Student: The target is a DUF3892 domain-containing protein from Algoriphagus: MTRLRILCCKKFQDSEQKIEITQVGGVNARGEKWAISTKDAVHGIQNGDYEFYIVHEFQELEVLVSEDPEKHLFARGLGYLHNLLEDLPDCP

The starting design is an antibody Fv, numbered sequentially along each chain: VH: QVQLQESGPGLVKPSQTLSLTCSFSGFSLSTSNPMVGWIRQPSGKGLEWLAHILSSGREAYNPSLKSRLTISKDTSKNQVSLKITSVTAADTAVYFCARGFSATPNFDDWGQGTLVTVSS VL: DIQMTQSTSSLSASVGDRVTITCRASQDIDIAVSWYQQKPGKAVKLLIYYIVILHSGVPSRFSGSGSGTDYTLTISSLQQEDFATYFCLQAFTPIRTFGQGTKLEIK

Here is the predicted structure of the unmutated complex.
Amino acid sequence: MTRLRILCCKKFQDSEQKIEITQVGGVNARGEKWAISTKDAVHGIQNGDYEFYIVHEFQELEVLVSEDPEKHLFARGLGYLHNLLEDLPDCP
Amino acid sequence: QVQLQESGPGLVKPSQTLSLTCSFSGFSLSTSNPMVGWIRQPSGKGLEWLAHILSSGREAYNPSLKSRLTISKDTSKNQVSLKITSVTAADTAVYFCARGFSATPNFDDWGQGTLVTVSS
Amino acid sequence: DIQMTQSTSSLSASVGDRVTITCRASQDIDIAVSWYQQKPGKAVKLLIYYIVILHSGVPSRFSGSGSGTDYTLTISSLQQEDFATYFCLQAFTPIRTFGQGTKLEIK
């Protein structure tokens, strides 16, 4: 089990109503950049290979896989209704 | 484009309250991620972080100054204010405001600064 | 509280030199390090955040490295416009702490 902090994501929006996260990425403690597709991140969580989190308002929030048939990543809390992964910057 | 501009009194007498305003454009505190912080720099010295306010309204203060600092926001006016009570000569500095984010730990856009001198 | 120490207060260098500026944290701050450039009379500029990520518009001659408590900003080939004061910042906690600054001067 590898625990990784997501620092950025790639977002796709075909309308103002829906944002899709297609990739997540970060920097590990050794200063090395990493990025993986949402599909691989979901697979890694479900296999027990990975655990992901974000930090928002200086608090750790776990990244979960949705119950939908279209599996997607989300983090919620702090009194917000939206997916807090959407607040992350685009990956470089 | 993001811009921030500080305004303040220029000169303040000892024991009075220093009031500063940061006016900004190109972003809003009505959304969940942006924040505004205040940083100061005495002449010839380094940067000292004073406070920040998140879009949520949560505040943080430099512990050494906390009893004298108040940060507040007016989201509709795109303004953030800082008050420093009971000023002394040690509060003479250039004061900067800067934009940051709850989701990243940096200040990516800064104002040009405003000098405040505390003198009799 | 977390302290950030830039042990070198000033550094002399020539155009074309490779320059390194160091910053040490009083505890492990993971990846919560950013670097800033300040020139007299100018707004402070963000250069690097999360140890290694270049901010938009920053020239590729700037790079960052480090882990745990020891962090480095590197300028691979110094240019005339790079003479400035450089600060590190920790943001591991809500309380921010800048290093004291390192002034880079023309030799």
């Amino acid at each position: 089990m590898t625990r990784l902090r997501i620092l950025c994501c790639k977002k796709f929006q075909d309308s103002e109503q829906k944002i899709e996260i297609t990739q997540v990425g970060g920097v590990n403690a050794r200063g090395e950049k990493w990025a993986i597709s949402t599909k691989d991140a979901v697979h890694g969580i479900q296999n027990g290979d990975y655990e992901f989190y974000i930090v928002h308002e200086f608090q750790e929030l776990e990244v979960l896989v949705s119950e939908d048939p279209e599996k997607h990543l989300f983090a919620r809390g702090l009194g917000y209704l939206h997916n807090l992964l959407e607040d992350l910057p685009d990956c470089p | 484009q993001v811009q921030l501009q500080e305004s303040g009194p220029g000169l303040v007498k000892p024991s009075q309250t220093l009031s500063l305003t940061c006016s900004f454009s190109g972003f809003s505190l009505s959304t969940s991620n942006p924040m505004v912080g205040w940083i100061r720099q005495p002449s010839g010295k380094g940067l000292e972080w004073l406070a920040h306010i998140l879009s949520s309204g949560r505040e943080a203060y430099n512990p050494s100054l906390k009893s004298r600092l108040t940060i507040s926001k007016d989201t509709s006016k795109n303004q953030v204010s800082l008050k420093i009570t009971s000023v002394t000569a040690a509060d003479t500095a250039v004061y900067f405001c800067a934009r940051g984010f709850s989701a990243t730990p940096n200040f990516d856009d800064w104002g040009q600064g405003t000098l405040v001198t505390v003198s009799s | 509280d977390i302290q950030m120490t830039q042990s070198t207060s000033s550094l002399s260098a020539s155009v074309g030199d490779r320059v390194t500026i160091t910053c040490r944290a009083s505890q492990d701050i993971d990846i919560a390090v950013s670097w800033y450039q300040q020139k007299p009379g100018k707004a402070v500029k963000l250069l690097i955040y999360y140890i290694v990520i270049l901010h938009s518009g920053v020239p590729s001659r700037f790079s960052g490295s480090g882990s745990g408590t020891d962090y480095t900003l590197t300028i691979s080939s110094l240019q005339q416009e790079d003479f400035a004061t450089y600060f590190c910042l920790q943001a591991f906690t809500p309380i921010r702490t800048f290093g004291q600054g390192t002034k880079l001067e023309i030799k």

How does it sit?

Tutor: VH Ser56, Arg58 and Ser102 hydrogen-bond or pair with the target's loop residue Glu57, while both chains pack against neighbouring Phe58. VH Ser32 and Asn33 hydrogen-bond to target Asp87, and VL covers the strand residues Leu7, Val27 and Lys33. All structures and binding effects here are computed, not measured, and may be mistaken.

Student: Does the antibody bind better with VL R96K?

Tutor: No, it is predicted to bind about the same. Arg96 in CDR-L3 lies against target Phe58, whereas lysine only grazes it, so that contact seems dispensable. Arginine stays.

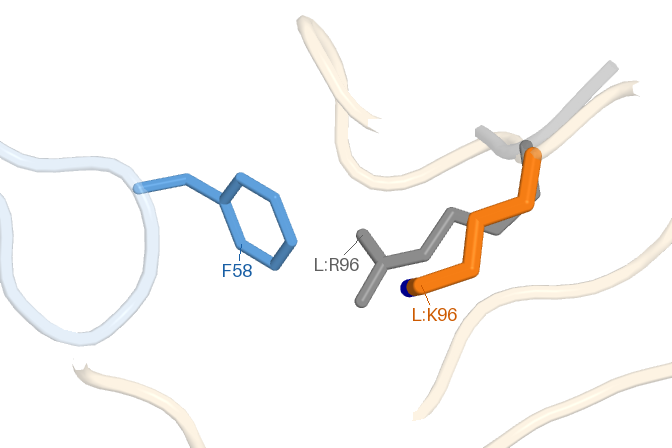
VL R96K beside target Phe58, with the old side chain gray, the new one orange and target residues blue. In every panel, a dashed line is a polar contact in that particular model; the text goes by what most predictions agree on, which may be fewer bonds.

Student: Would VH S102Q make a stronger or a weaker candidate?

Tutor: Weaker, the prediction says. Ser102 in CDR-H3 nestles against target His56 and Glu57, bonding to Glu57 backbone to backbone. Glutamine still reaches Glu57's main chain, but that pairing is lost, perhaps because the longer side chain shifts the loop.

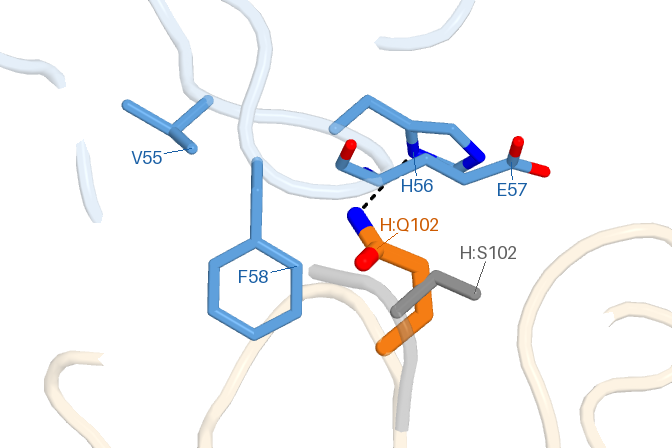
VH S102Q with target His56, Glu57 and Phe58.

Student: True or false: combining VL D30L, Y50D and P94W changes binding very little.

Tutor: False; predicted binding deteriorates sharply, and no reliable pose emerges. Tyr50 in CDR-L2 had covered target Leu7, Pro94 in CDR-L3 met Phe58, and Asp30 in CDR-L1 was peripheral. Charge beside leucine or bulk beside phenylalanine could hurt, but neither is tested alone.

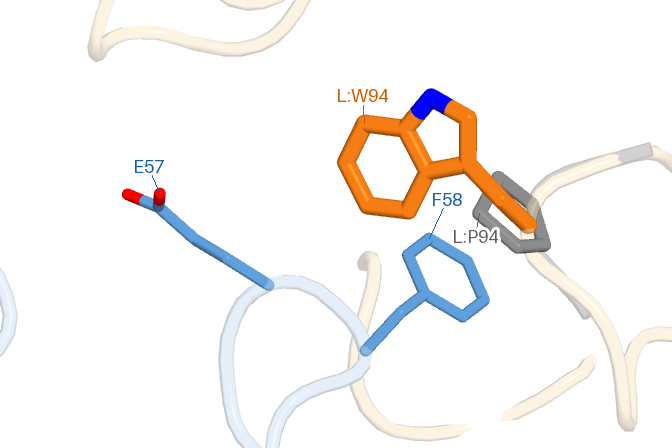
VL P94W, laid onto the earlier design's pose, with target Glu57 and Phe58.

Student: What is the expected outcome of VH R58K?

Tutor: Probably much improved binding. Both side chains form a salt bridge from CDR-H2 to target Glu57, so the contacts don't explain the gain, though lysine's compact charged tip may fit better. This becomes the best design so far.

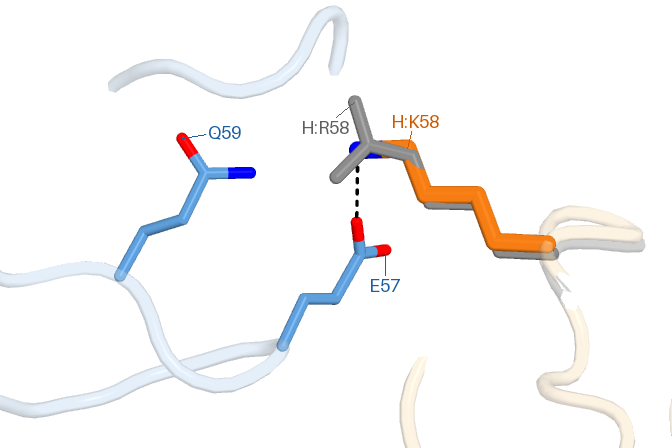
VH R58K with target Glu57 and Gln59.

Student: Does binding survive VH A103G intact?

Tutor: No, it is predicted to weaken greatly. Ala103 in CDR-H3 rests on target Asp87; glycine instead makes a backbone hydrogen bond to Arg5. VH Ser102 loses its backbone pairing with Glu57, and VH Thr104 leaves Pro89, suggesting that the more flexible loop rearranges.

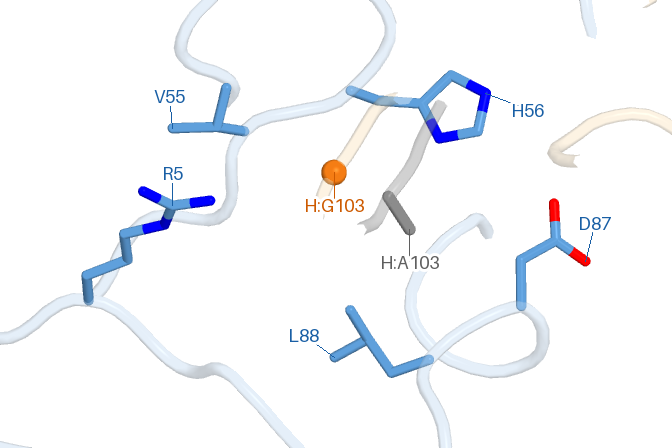
VH A103G with target Arg5, His56, Asp87 and Leu88.

Student: Is binding better with VH L54Y?

Tutor: No, far worse in the model. Leu54 in CDR-H2 lies against target Glu57, and tyrosine reaches Phe58 too. However, CDR-H3 loses its backbone pairing with Glu57 and contacts with Asp87 and Phe58, so the phenol may be accommodated at that loop's expense.

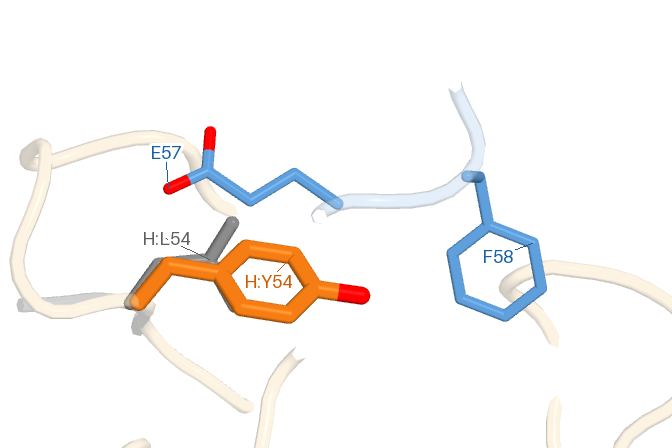
VH L54Y with target Glu57 and Phe58.

Student: Is VH A103T a stronger or a weaker candidate?

Tutor: Much weaker, by prediction. Threonine trades alanine's contact with target Asp87 for His56 and Leu88, while VH Ser102's backbone pairing and VH Pro105's contact with Phe58 disappear. In this design, the branched side chain seems to displace the loop.

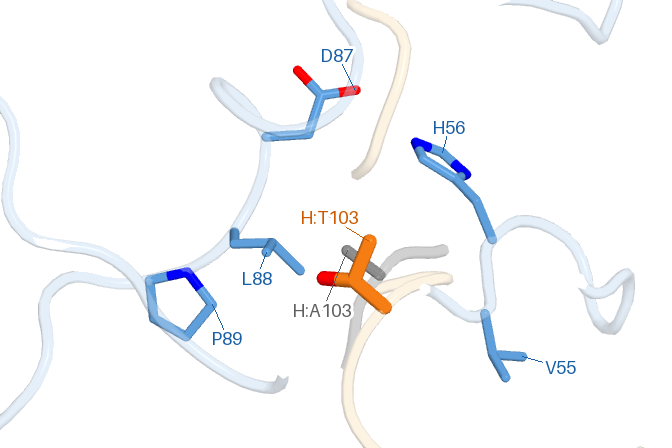
VH A103T with target His56, Asp87 and Leu88.

Student: True or false: VH N33R makes little difference.

Tutor: False; computed binding falls steeply. Like asparagine, arginine at this CDR-H1 position touches target Asp87 and hydrogen-bonds to its backbone, but it gains no salt bridge. VH Ala103 comes away from Asp87, which may reflect crowding.

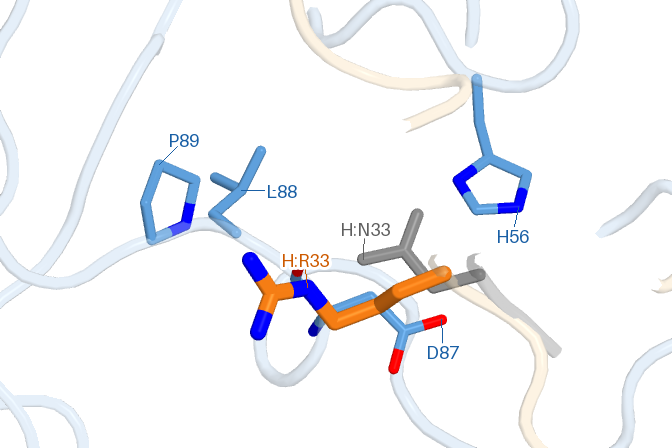
VH N33R with target His56, Asp87, Leu88 and Pro89.

Student: What should we expect from VH L54G?

Tutor: Probably greatly diminished binding. Glycine gives up leucine's contact with target Glu57, while VH His52 and Pro105 leave Phe58 and VH Ala103 leaves Asp87. A side chain here apparently supports the surrounding interface.

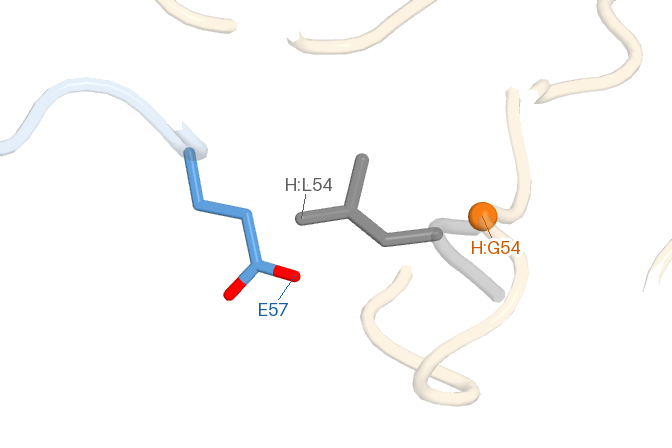
VH L54G with target Glu57.

Student: Does binding survive VH L54F, VH S102A and VL I31V together?

Tutor: Yes, and it is predicted to improve. Phe54 touches target Phe58 as well as Glu57, Ala102 preserves the backbone pairing, and Val31 in CDR-L1 keeps isoleucine's nonpolar contacts with Leu7 and Val27. Elsewhere, VL Ile53 reaches Pro92 and VL Ser67 reaches Arg30. This candidate cannot apportion the credit, but all three substitutions enter the best design so far.

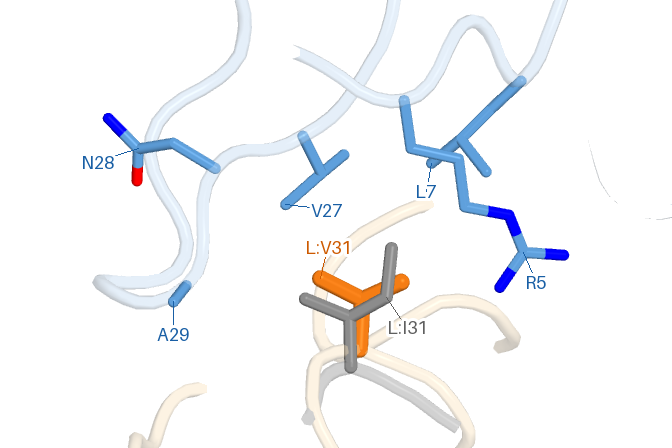
VL I31V with target Arg5, Leu7 and Val27.

Student: Does VL A91S improve binding?

Tutor: No, the prediction is about the same. Either residue in this CDR-L3 position only brushes target Phe58, so the hydroxyl seems to offer nothing. Alanine stays.

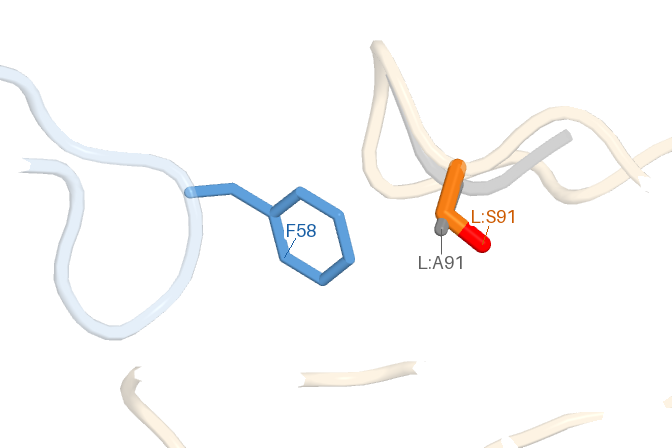
VL A91S with target Phe58.

Student: Would VL V52I be stronger or weaker?

Tutor: Neither; it looks equivalent in the model. Both branched, nonpolar residues sit in CDR-L2 against target Val27, Gly31 and Lys33. The extra carbon finds no new partner, and valine stays.

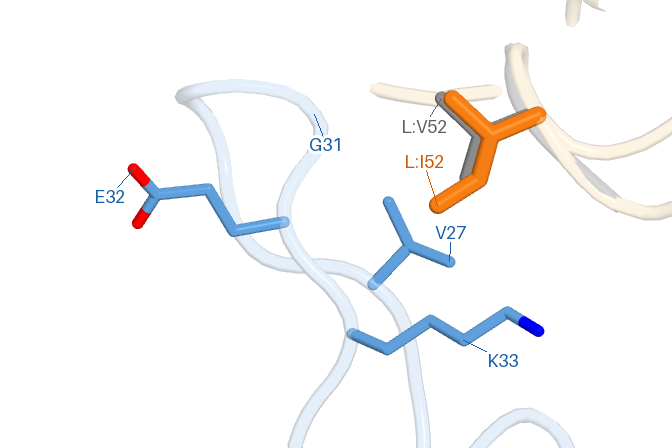
VL V52I with target Val27, Gly31 and Lys33.

Student: True or false: VH S56H, A102Q and A103Y together leave binding much as it is.

Tutor: False; predicted binding is far worse. In CDR-H2, histidine loses serine's hydrogen bond to target Glu57, and Gln102 loses the backbone pairing. Tyr103 hydrogen-bonds to target His56, but VH Ser32 lets go of Tyr80, His82 and Asp87. The combined bulk may push VH out of place.

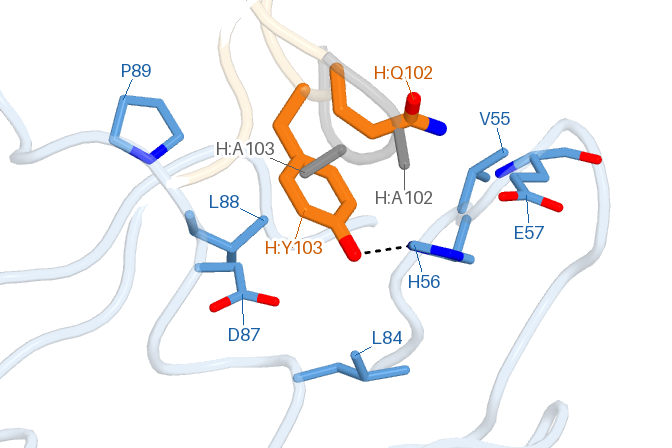
VH A103Y and A102Q with target His56, Glu57, Asp87 and Leu88.

Student: What is expected of VH A102Y and T104V with VL Y50M?

Tutor: Probably much poorer binding, and no dependable pose is found. Ala102 had paired with target Glu57, Thr104 touched Pro89, and Tyr50 covered Leu7 and hydrogen-bonded to Arg5. Crowding at 102 would fit the glutamine results, but any of the three could contribute.

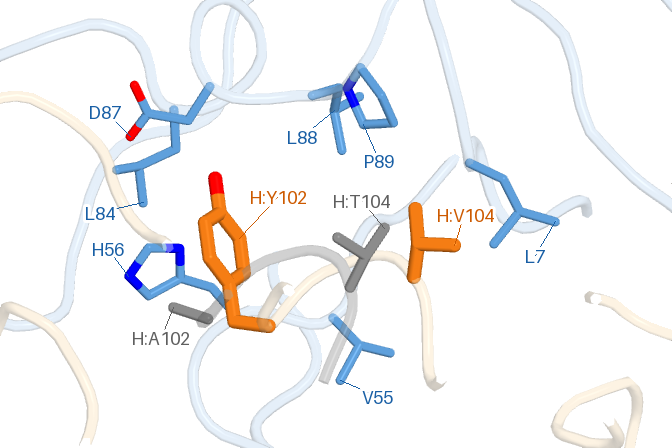
VH A102Y and T104V with target His56, Asp87 and Pro89.

Student: Does binding come through VH A60G intact?

Tutor: Yes, intact as modelled. Neither residue at this CDR-H2 position keeps contact with the target. VH Ala103 slips off Asp87 and VL Ile53 off Pro92, apparently at little cost. Alanine stays.

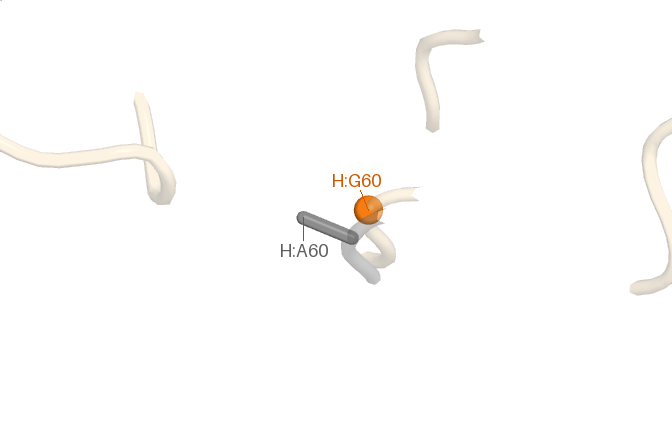
VH A60G, with no target residue close enough to show.

Student: Is binding better with VL I51A?

Tutor: No, it is computed to be similar. Ile51 in CDR-L2 only skims target Asn28 and Gly31, and alanine falls short of both. VL Val31 leaves Leu7 while VL Tyr50 settles against Arg5, possibly compensating. Isoleucine stays.

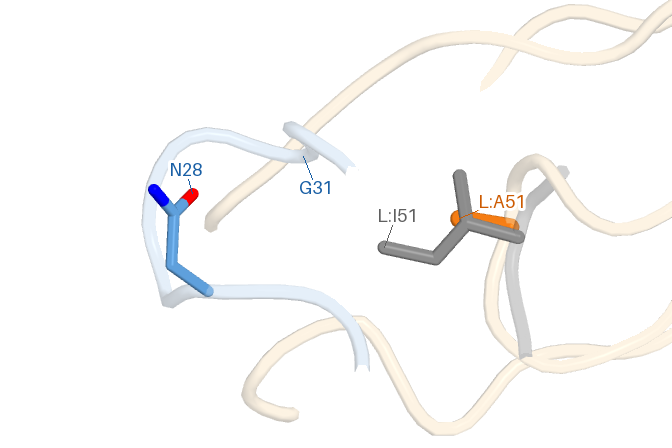
VL I51A with target Asn28 and Gly31.

Student: Would VH A103T be stronger or weaker on the best design so far?

Tutor: Neither, by prediction, so alanine stays. Threonine keeps the contacts with target Asp87 and Leu88, adds His56, and hydrogen-bonds to Asp87's backbone. This time the Glu57 backbone pairing holds, so tolerance for threonine appears to depend on its surroundings, perhaps the adjacent Ala102.

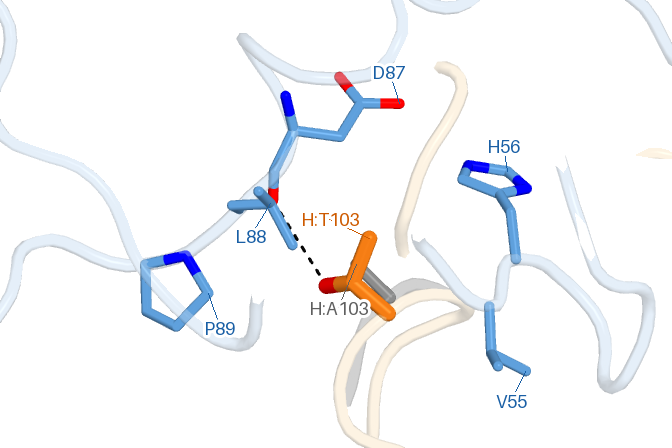
VH A103T with target His56, Asp87 and Leu88.

Student: True or false: VH F54L changes binding very little.

Tutor: True, as predicted. Leucine keeps target Glu57 but loses Phe58, while VL Asp30 gains a salt bridge to Arg5. The ring therefore seems inessential and unlikely to explain the three-substitution gain alone. Phenylalanine stays.

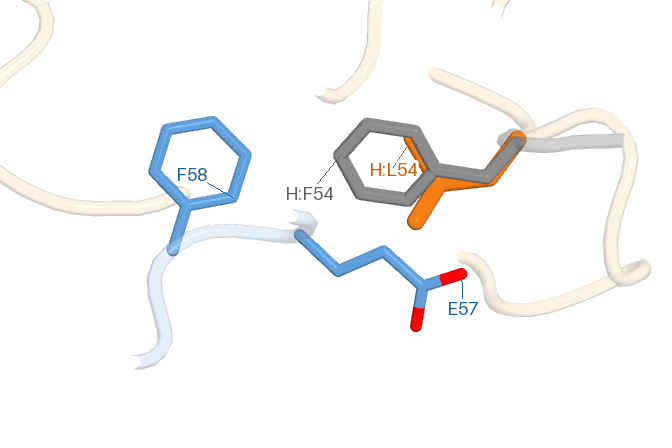
VH F54L with target Glu57 and Phe58.

Student: Which design comes out best overall?

Tutor: The one with VH L54F, R58K and S102A plus VL I31V, predicted to bind far better than the starting design: VH: QVQLQESGPGLVKPSQTLSLTCSFSGFSLSTSNPMVGWIRQPSGKGLEWLAHIFSSGKEAYNPSLKSRLTISKDTSKNQVSLKITSVTAADTAVYFCARGFAATPNFDDWGQGTLVTVSS VL: DIQMTQSTSSLSASVGDRVTITCRASQDIDVAVSWYQQKPGKAVKLLIYYIVILHSGVPSRFSGSGSGTDYTLTISSLQQEDFATYFCLQAFTPIRTFGQGTKLEIK

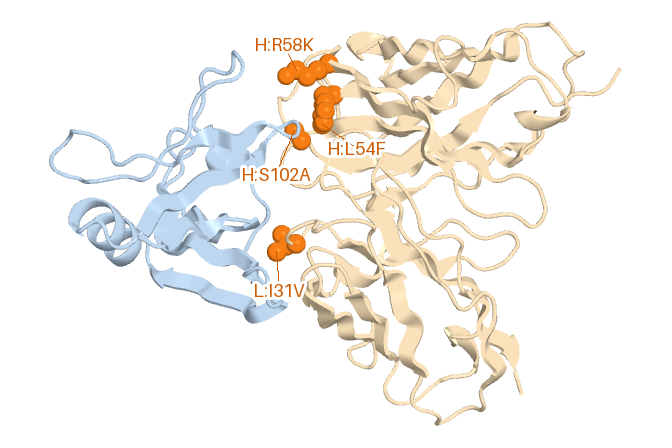
The final complex, with the target pale blue, the antibody pale orange and side chains that differ from the start as orange spheres.

Student: What does this target want from a binder?

Tutor: The predictions favor surrounding target Glu57 with lysine at VH 58, serine at VH 56, leucine or phenylalanine at VH 54, and a small VH 102 that preserves the backbone pairing. Near Asp87, they favor keeping VH Ser32 and Asn33, with alanine the safest choice at VH 103. The target's Leu7 and Val27 patch suits nonpolar residues at VL 31, 52 and 53, alongside VL Tyr50, which is never replaced alone.

They disfavor glycine at VH 54 or 103, tyrosine at VH 54, arginine at VH 33 and large residues at VH 102. Extra contacts bring no predicted benefit when they come with a loosened CDR-H3.